# Varying a nanobody against a taro retrotransposon gag domain-containing protein

Target, retrotransposon gag domain-containing protein from *Colocasia esculenta*: MQTQAHTQAALQAQLEAQAQVPVPQAQDHGRPSIMERFKRMSPPSFKGESDPLLAESWMREIEKIFRAIRCTEDDKVTLATYMLQERADVWWSSLLRTRFEDGAVKVGWDEFVRLFRAKFVPEHIQDKMEQESLS

Starting nanobody, numbered sequentially along the chain: QVQLQESGGGLVQAGGSLRLSCAASGNISSFLGMGWYRQAPGKEREFVAAILLKGDTYYADSVKGRFTISRDNAKNTVYLQMNSLKPEDTAVYYCASANSGYWGQGTQVTVSS

Computed backbone of the complex, before any changes:
């Protein structure tokens, strides 16, 4: 475990190594990182399926996890986009590349939610969900 | 909060190489992606290279084949290896994080002919 190898996809995040890399229990195990705490909640992935109810359900589950782990705003986009796969991952990577090329690198949670819904949730479903969330 | 500190700049002759480092302090999970930009005197800041959380890399056309961006997660550091440097590469180089909008203070690279 001296290297970043290699428990398959492991790890060396911090213990995370355990998620750990550098070294073992007392030394290698500080507090779990926010990513480790997020992963322990078994967050759902999203592959970019065309079913908009699946996209909305995914977003709602991710937000429930954010509340449970009390993550900061600065971490939300990173945690959520870690769970994107396939078409959704391709979509996000392409969008982020454009942001880097244009020098507009800041992406907050509210902006991510807007972009995600514009891509995966048709407008009439967005209107219904907004109507249901208003008090 | 994330702070970014660039290092590795300096004076080098044309054709030479430098490796820039961007060390991040703070919560590493905030790194959706990291990018390098540069600003030459009298010019606007321009994109150089980016590396995303899952490892995809992108480069400006003017540096493709000469510059390589990489990341060492154990050290919370992103590198820009700059080979075959040209006088036109003279600039202040900045790193930036995608999801937080933080920028470093910059490191000067000067390529003499």
């Amino acid at each position: 475990m001296q290297t970043q190898a290699h428990t398959q996809a492991a790890l060396q995040a911090q213990l995370e190594a355990q998620a750990q890399v550098p070294v073992p229990q007392a030394q290698d195990h500080g507090r779990p990182s926010i990513m480790e705490r997020f992963k322990r909640m078994s967050p759902p992935s999203f592959k970019g399926e065309s079913d908009p109810l699946l996209a909305e359900s995914w977003m709602r589950e991710i937000e429930k996890i954010f509340r449970a782990i009390r993550c900061t705003e600065d971490d939300k986009v990173t945690l959520a986009t870690y769970m994107l796969q396939e078409r959704a991952d391709v979509w996000w990577s392409s969008l982020l590349r454009t942001r880097f090329e244009d020098g507009a690198v800041k992406v907050g949670w509210d902006e991510f939610v807007r972009l995600f819904r514009a891509k995966f949730v048709p407008e009439h479903i967005q209107d219904k969900m907004e109507q249901e969330s208003l008090s | 909060q994330v702070q970014l500190q660039e290092s590795g700049g300096g004076l080098v002759q044309a054709g030479g190489s430098l490796r820039l480092s961007c060390a991040a302090s703070g919560n590493i999970s905030s790194f959706l992606g990291m990018g390098w930009y540069r600003q030459a005197p009298g010019k606007e800041r321009e994109f150089v290279a980016a590396i995303l959380l899952k490892g995809d890399t992108y480069y400006a056309d003017s540096v493709k084949g000469r510059f390589t961006i990489s990341r060492d997660n154990a050290k919370n550091t992103v590198y820009l290896q700059m080979n075959s440097l040209k006088p036109e590469d003279t600039a202040v180089y900045y790193c930036a994080s995608a999801n937080s909008g933080y920028w470093g203070q910059g490191t000067q690279v000067t390529v003499s002919s």

All structures and outcomes here were computational predictions, and none was checked by experiment.

## 1. S29R

In the binder's CDR1, Ser29 only grazed target Met35 and Thr78. Changing it to arginine was predicted to be neutral. The pose shifted, but Arg29 found no lasting partner, and the starting design remained the current lead.

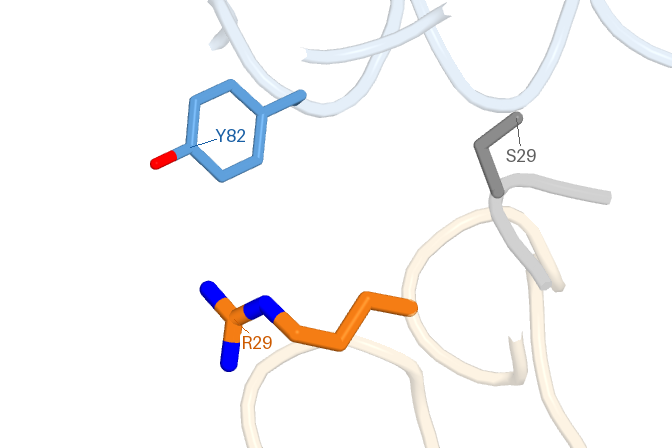
S29R near target Tyr82, with the old side chain gray, the new one orange and target residues blue. In every panel, a dashed line is a polar contact in that particular model; the text follows the consensus of the predictions, so the two can differ.

## 2. N99G

Asn99 in CDR3 hydrogen-bonded to target Thr78 and the backbone of Asp74. Its replacement by glycine was predicted to be advantageous, and this candidate became the current lead. Gly99 formed backbone-to-backbone hydrogen bonds with target Val105 and Val107, while binder Trp103 packed against Val105. Glycine's flexibility probably let CDR3 pair with this target loop.

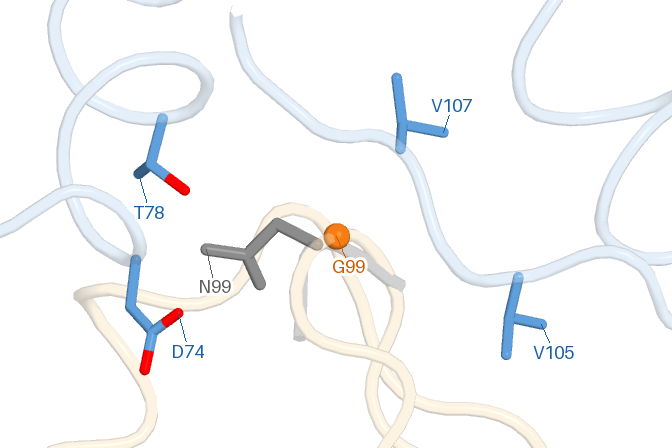
N99G with target Asp74, Thr78, Val105 and Val107.

## 3. G33M

Gly33 in CDR1 lightly touched target Phe100. Methionine here was predicted to be severely damaging and was discarded. Met33 packed against target Leu96 and Phe100, but the pose moved and binder Leu32 lost target Val77 and Trp92. The added side chain apparently displaced more valuable packing than it supplied.

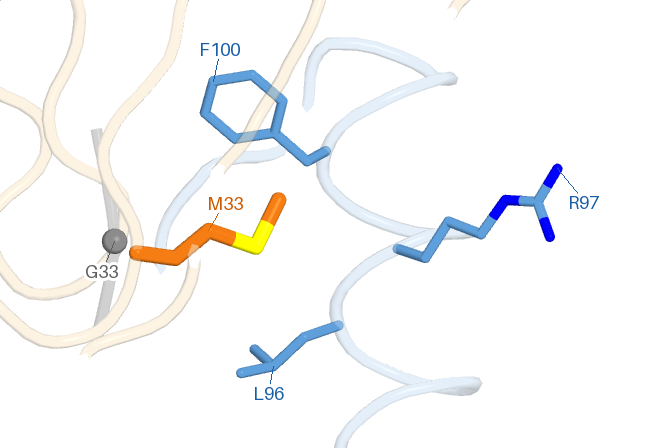
G33M with target Leu96, Arg97 and Phe100.

## 4. A96Y

Ala96 in CDR3 had marginal contact with target Val105. The change to tyrosine was predicted to be strongly deleterious and was dropped. No reliable binding arrangement emerged, possibly because the ring had too little room.

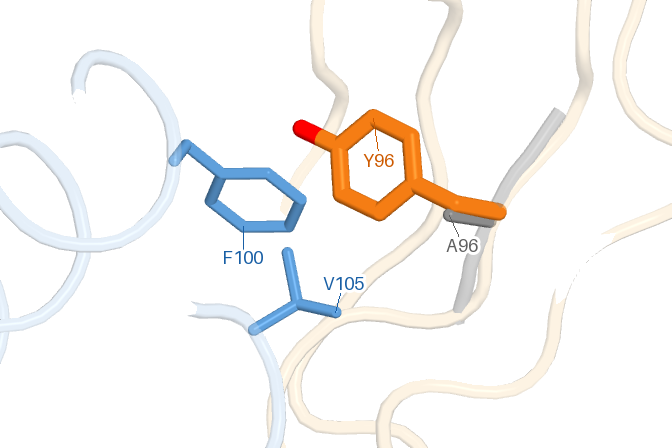
A96Y with target Phe100 and Val105.

## 5. L32S

Leu32 in CDR1 lay against target Val77, Thr78, Trp92 and Leu96. Serine in its place was predicted to be highly damaging, so leucine stayed. In an altered pose, Ser32 hydrogen-bonded to target Thr78, which seemed poor compensation for uncovering a largely hydrophobic patch.

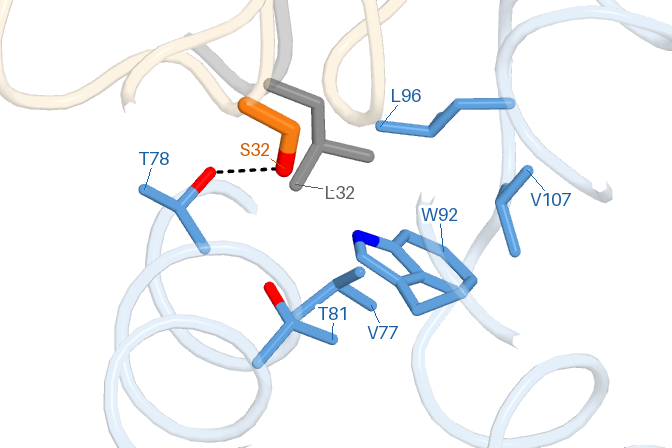
L32S with target Val77, Thr78, Thr81, Trp92, Leu96 and Val107.

## 6. G33P and Y102F

Binder Gly33 bordered target Phe100, and Tyr102 in CDR3 hydrogen-bonded to target Asp74. This candidate was predicted to be strongly deleterious and was set aside. Binder Phe102, lacking the hydroxyl, merely brushed Asp74. Pro33 packed against target Leu96 and Phe100, and binder Leu32 again lost Val77 and Trp92 as the pose shifted. The resemblance to G33M suggested crowding, although either change could have contributed.

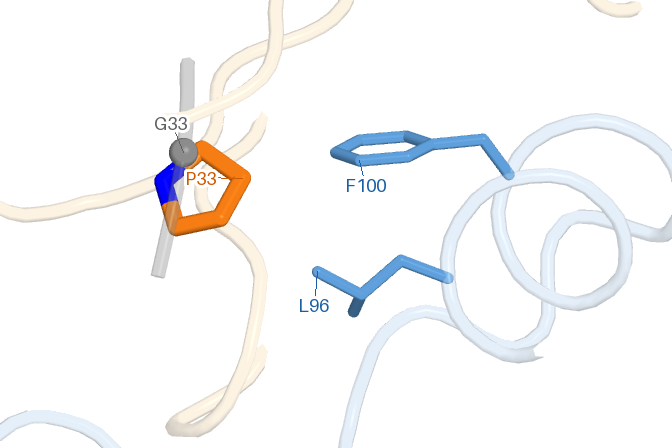
G33P with target Leu96 and Phe100.

## 7. G35A and G101M

Binder Gly35 in CDR1 skimmed target Phe100, as Gly101 in CDR3 did target Val105 and Lys106. Together the changes were predicted to be very damaging, and neither was kept. Ala35 packed against Phe100 and Met101 against Val105, but the binder moved and its Gly99 lost the backbone pairing with target Val107. That loss may have mattered, though it could not be assigned to either change.

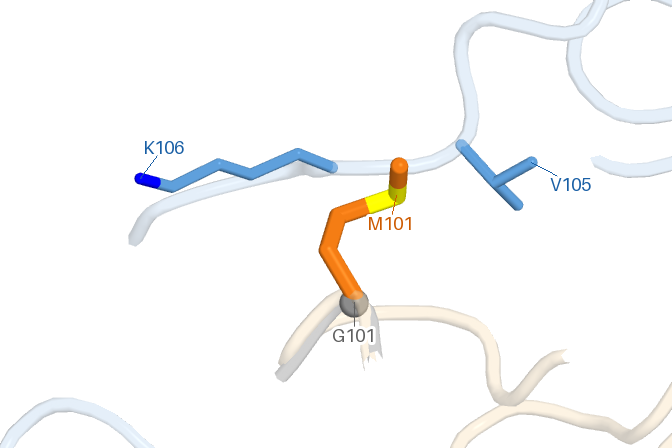
G101M with target Val105 and Lys106.

## 8. L32F and S100N

Binder Leu32 covered the target patch around Trp92, while Ser100 in CDR3 scarcely reached target Asp74 and Lys106. The pair was predicted to be severely deleterious and was rejected. The model could not place the binder with confidence. Phenylalanine may have been too bulky for the patch, but it was not tested alone.

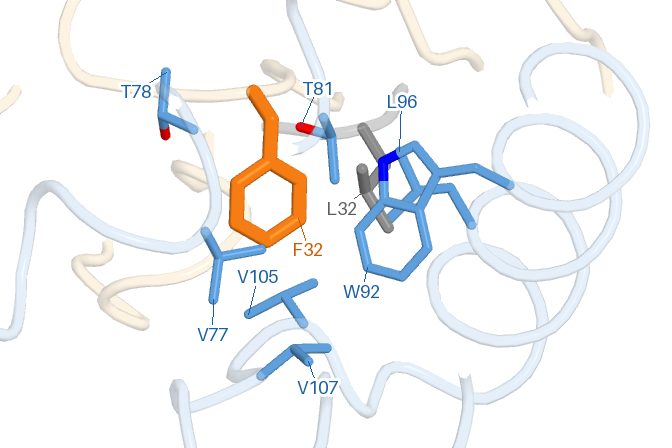
L32F with target Val77, Thr78, Thr81, Trp92, Leu96, Val105 and Val107.

## 9. S30T and K54Y

Ser30 in CDR1 hydrogen-bonded through its backbone to target Thr78. Lys54 in CDR2 formed a salt bridge with target Asp89 and a hydrogen bond to the Leu84 backbone. Changing both was predicted to be highly damaging, and the current lead stood. No dependable pose was found. Losing the positive charge opposite Asp89 was a plausible cause, though S30T may have shared responsibility.

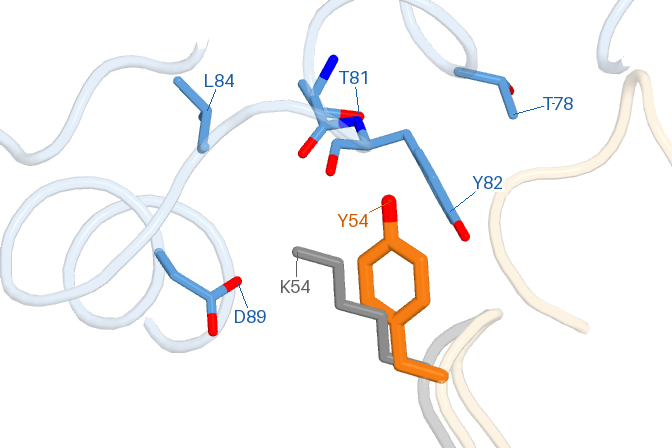
K54Y with target Thr78, Thr81, Tyr82, Leu84 and Asp89.

## 10. G35A

Binder Gly35, at the edge of target Phe100, was now changed alone. Alanine was predicted to be strongly deleterious and was not retained. The pose shifted and Ala35 made no consistent target contact, so the contacts left the penalty unexplained. G35A might therefore have sufficed to cause the result in candidate 7.

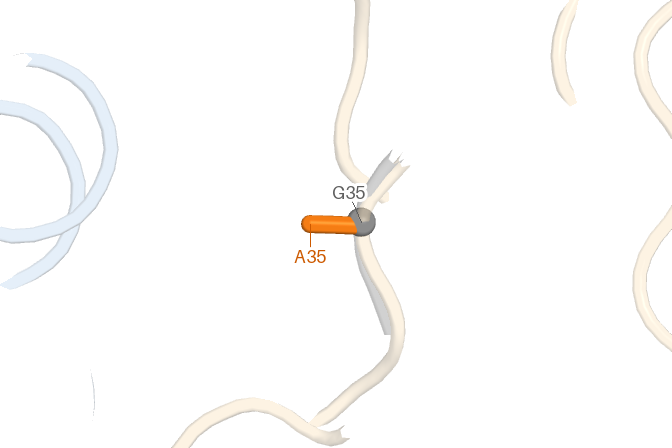
G35A, with no target residue close enough to be drawn.

## 11. S97P and G99L

In CDR3, Ser97 barely met target Val105, and Gly99 paired with the backbone of target Val105 and Val107. These changes were predicted to be severely damaging and were abandoned. The binder's placement became uncertain. Proline restricts the backbone and leucine adds bulk, so either could have disturbed the pairing.

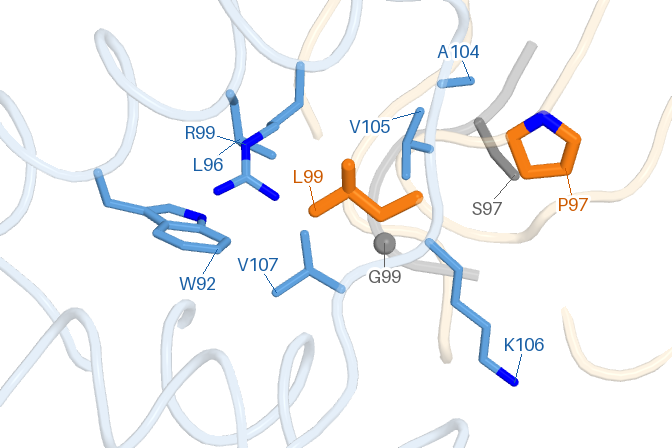
S97P and G99L with target Trp92, Leu96, Arg99 and Ala104 through Val107.

## 12. Y58F

Tyr58 in CDR2 rested against target Arg97. Removing its hydroxyl was predicted to be beneficial, making this candidate the current lead. Phe58 kept the packing, and in an adjusted pose binder Lys54 regained a hydrogen bond to the backbone of target Tyr82, lost with N99G. The ring evidently sufficed against Arg97, although the source of the gain was unclear.

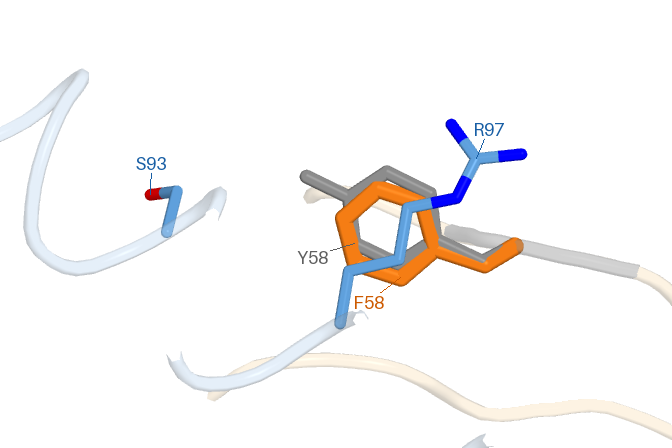
Y58F with target Ser93 and Arg97.

## 13. S30G and G101A

The backbone of binder Ser30 hydrogen-bonded to target Thr78, and binder Gly101 grazed target Val105 and Lys106. The combination was predicted to be advantageous, and both changes entered the current lead. Ala101 packed against Val105 and Lys106. Gly30 made little contact, but binder Ser29 took over the bond to Thr78 and added one to target Asp75, while binder Leu32 reached target Val107. A more flexible CDR1, the added methyl group, or both could have helped.

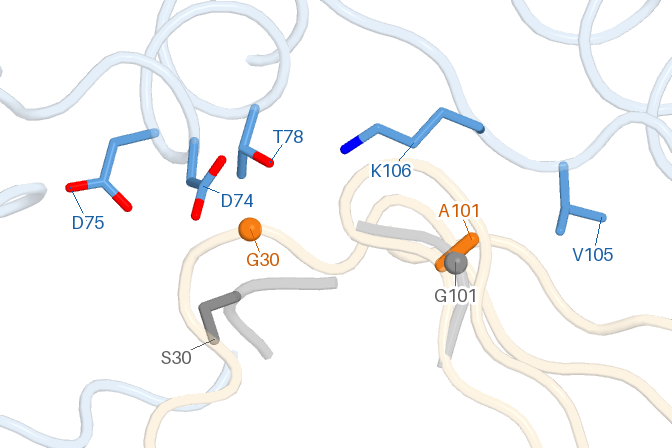
S30G and G101A with target Asp74, Asp75, Thr78, Val105 and Lys106.

## 14. G30L and G99Y

Binder Gly30 sat loosely by target Asp74, Asp75 and Thr78, and binder Gly99 paired with the target loop. Enlarging both was predicted to be highly deleterious, so the glycines stayed. In a shifted pose, Leu30 packed against Asp75 and Thr78. Tyr99 gave up the pairing and occupied target Val77, Thr78, Trp92 and Leu96, while binder Leu32 lost Val77 and Trp92. Tyrosine seemingly competed for that patch, although its effect was not isolated.

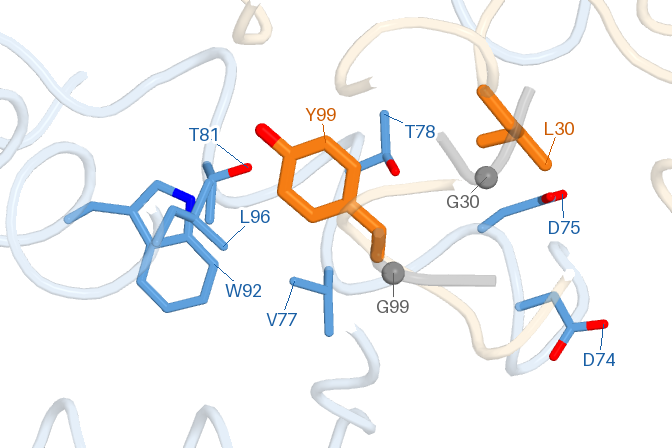
G30L and G99Y with target Asp74, Asp75, Val77, Thr78, Thr81, Trp92 and Leu96.

## 15. M34F and F58Q

Met34 in CDR1 had slight contact with target Phe100, and binder Phe58 lay against target Arg97. This candidate was predicted to be strongly damaging and was not adopted. Phe34 remained peripheral, while Gln58 packed against Arg97 and hydrogen-bonded to its backbone. The pose moved, breaking hydrogen bonds from binder Ser29 to target Thr78 and binder Asp56 to target Ser93. Either losing the ring at 58 or adding bulk at 34 might have been responsible.

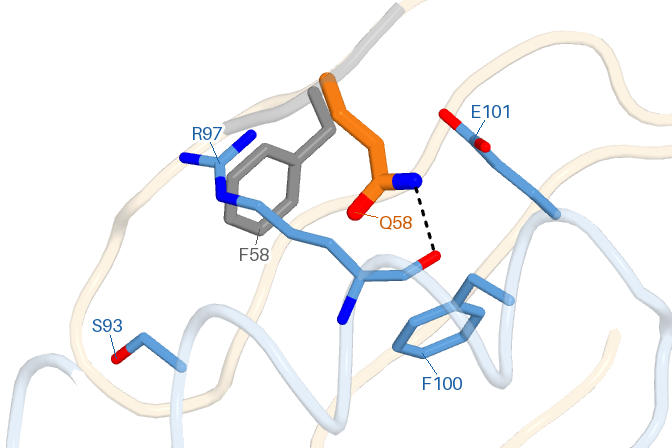
F58Q with target Ser93, Arg97, Phe100 and Glu101.

## What the predictions favored

Candidate 13, carrying S30G, Y58F, N99G and G101A, was the best design, with a confidently modelled interface predicted to be far better than the starting one.

Final sequence: QVQLQESGGGLVQAGGSLRLSCAASGNISGFLGMGWYRQAPGKEREFVAAILLKGDTFYADSVKGRFTISRDNAKNTVYLQMNSLKPEDTAVYYCASAGSAYWGQGTQVTVSS

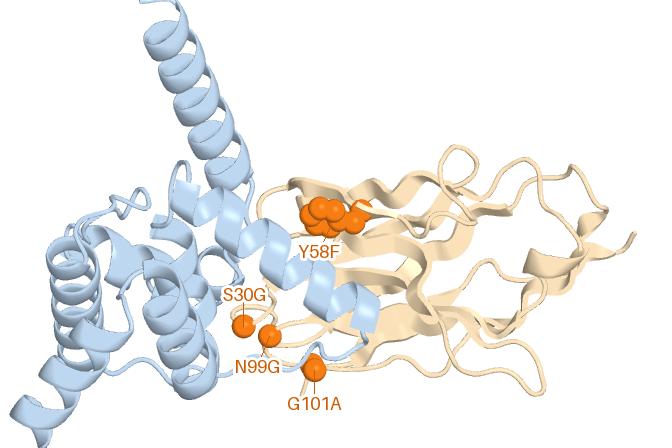
The final complex, with the target pale blue, the binder pale orange and side chains differing from the start as orange spheres.

The predictions favored hydrophobic coverage of the target's helices. Binder Leu32 supplied a medium-sized aliphatic side chain for target Val77, Trp92 and Leu96, while binder Tyr37, Phe47, Ala50, Leu52 and Ala98 surrounded target Phe100. Phenylalanine at binder position 58 suited target Arg97.

Against the target's Val105 to Val107 loop, the models preferred binder Gly99 for backbone pairing, with a small alanine at 101. Polar support came from binder Lys54 opposite target Asp89, Ser29 opposite Asp75 and Thr78, and Asp56 opposite Ser93.

The clearest changes to avoid were a small polar residue at binder position 32 and added bulk at 33, 35 or 96. Paired changes also cautioned against large residues at 99 or losing the charge at 54. New contacts were predicted to be a poor trade whenever they came with Leu32 leaving its patch or the backbone pairing breaking.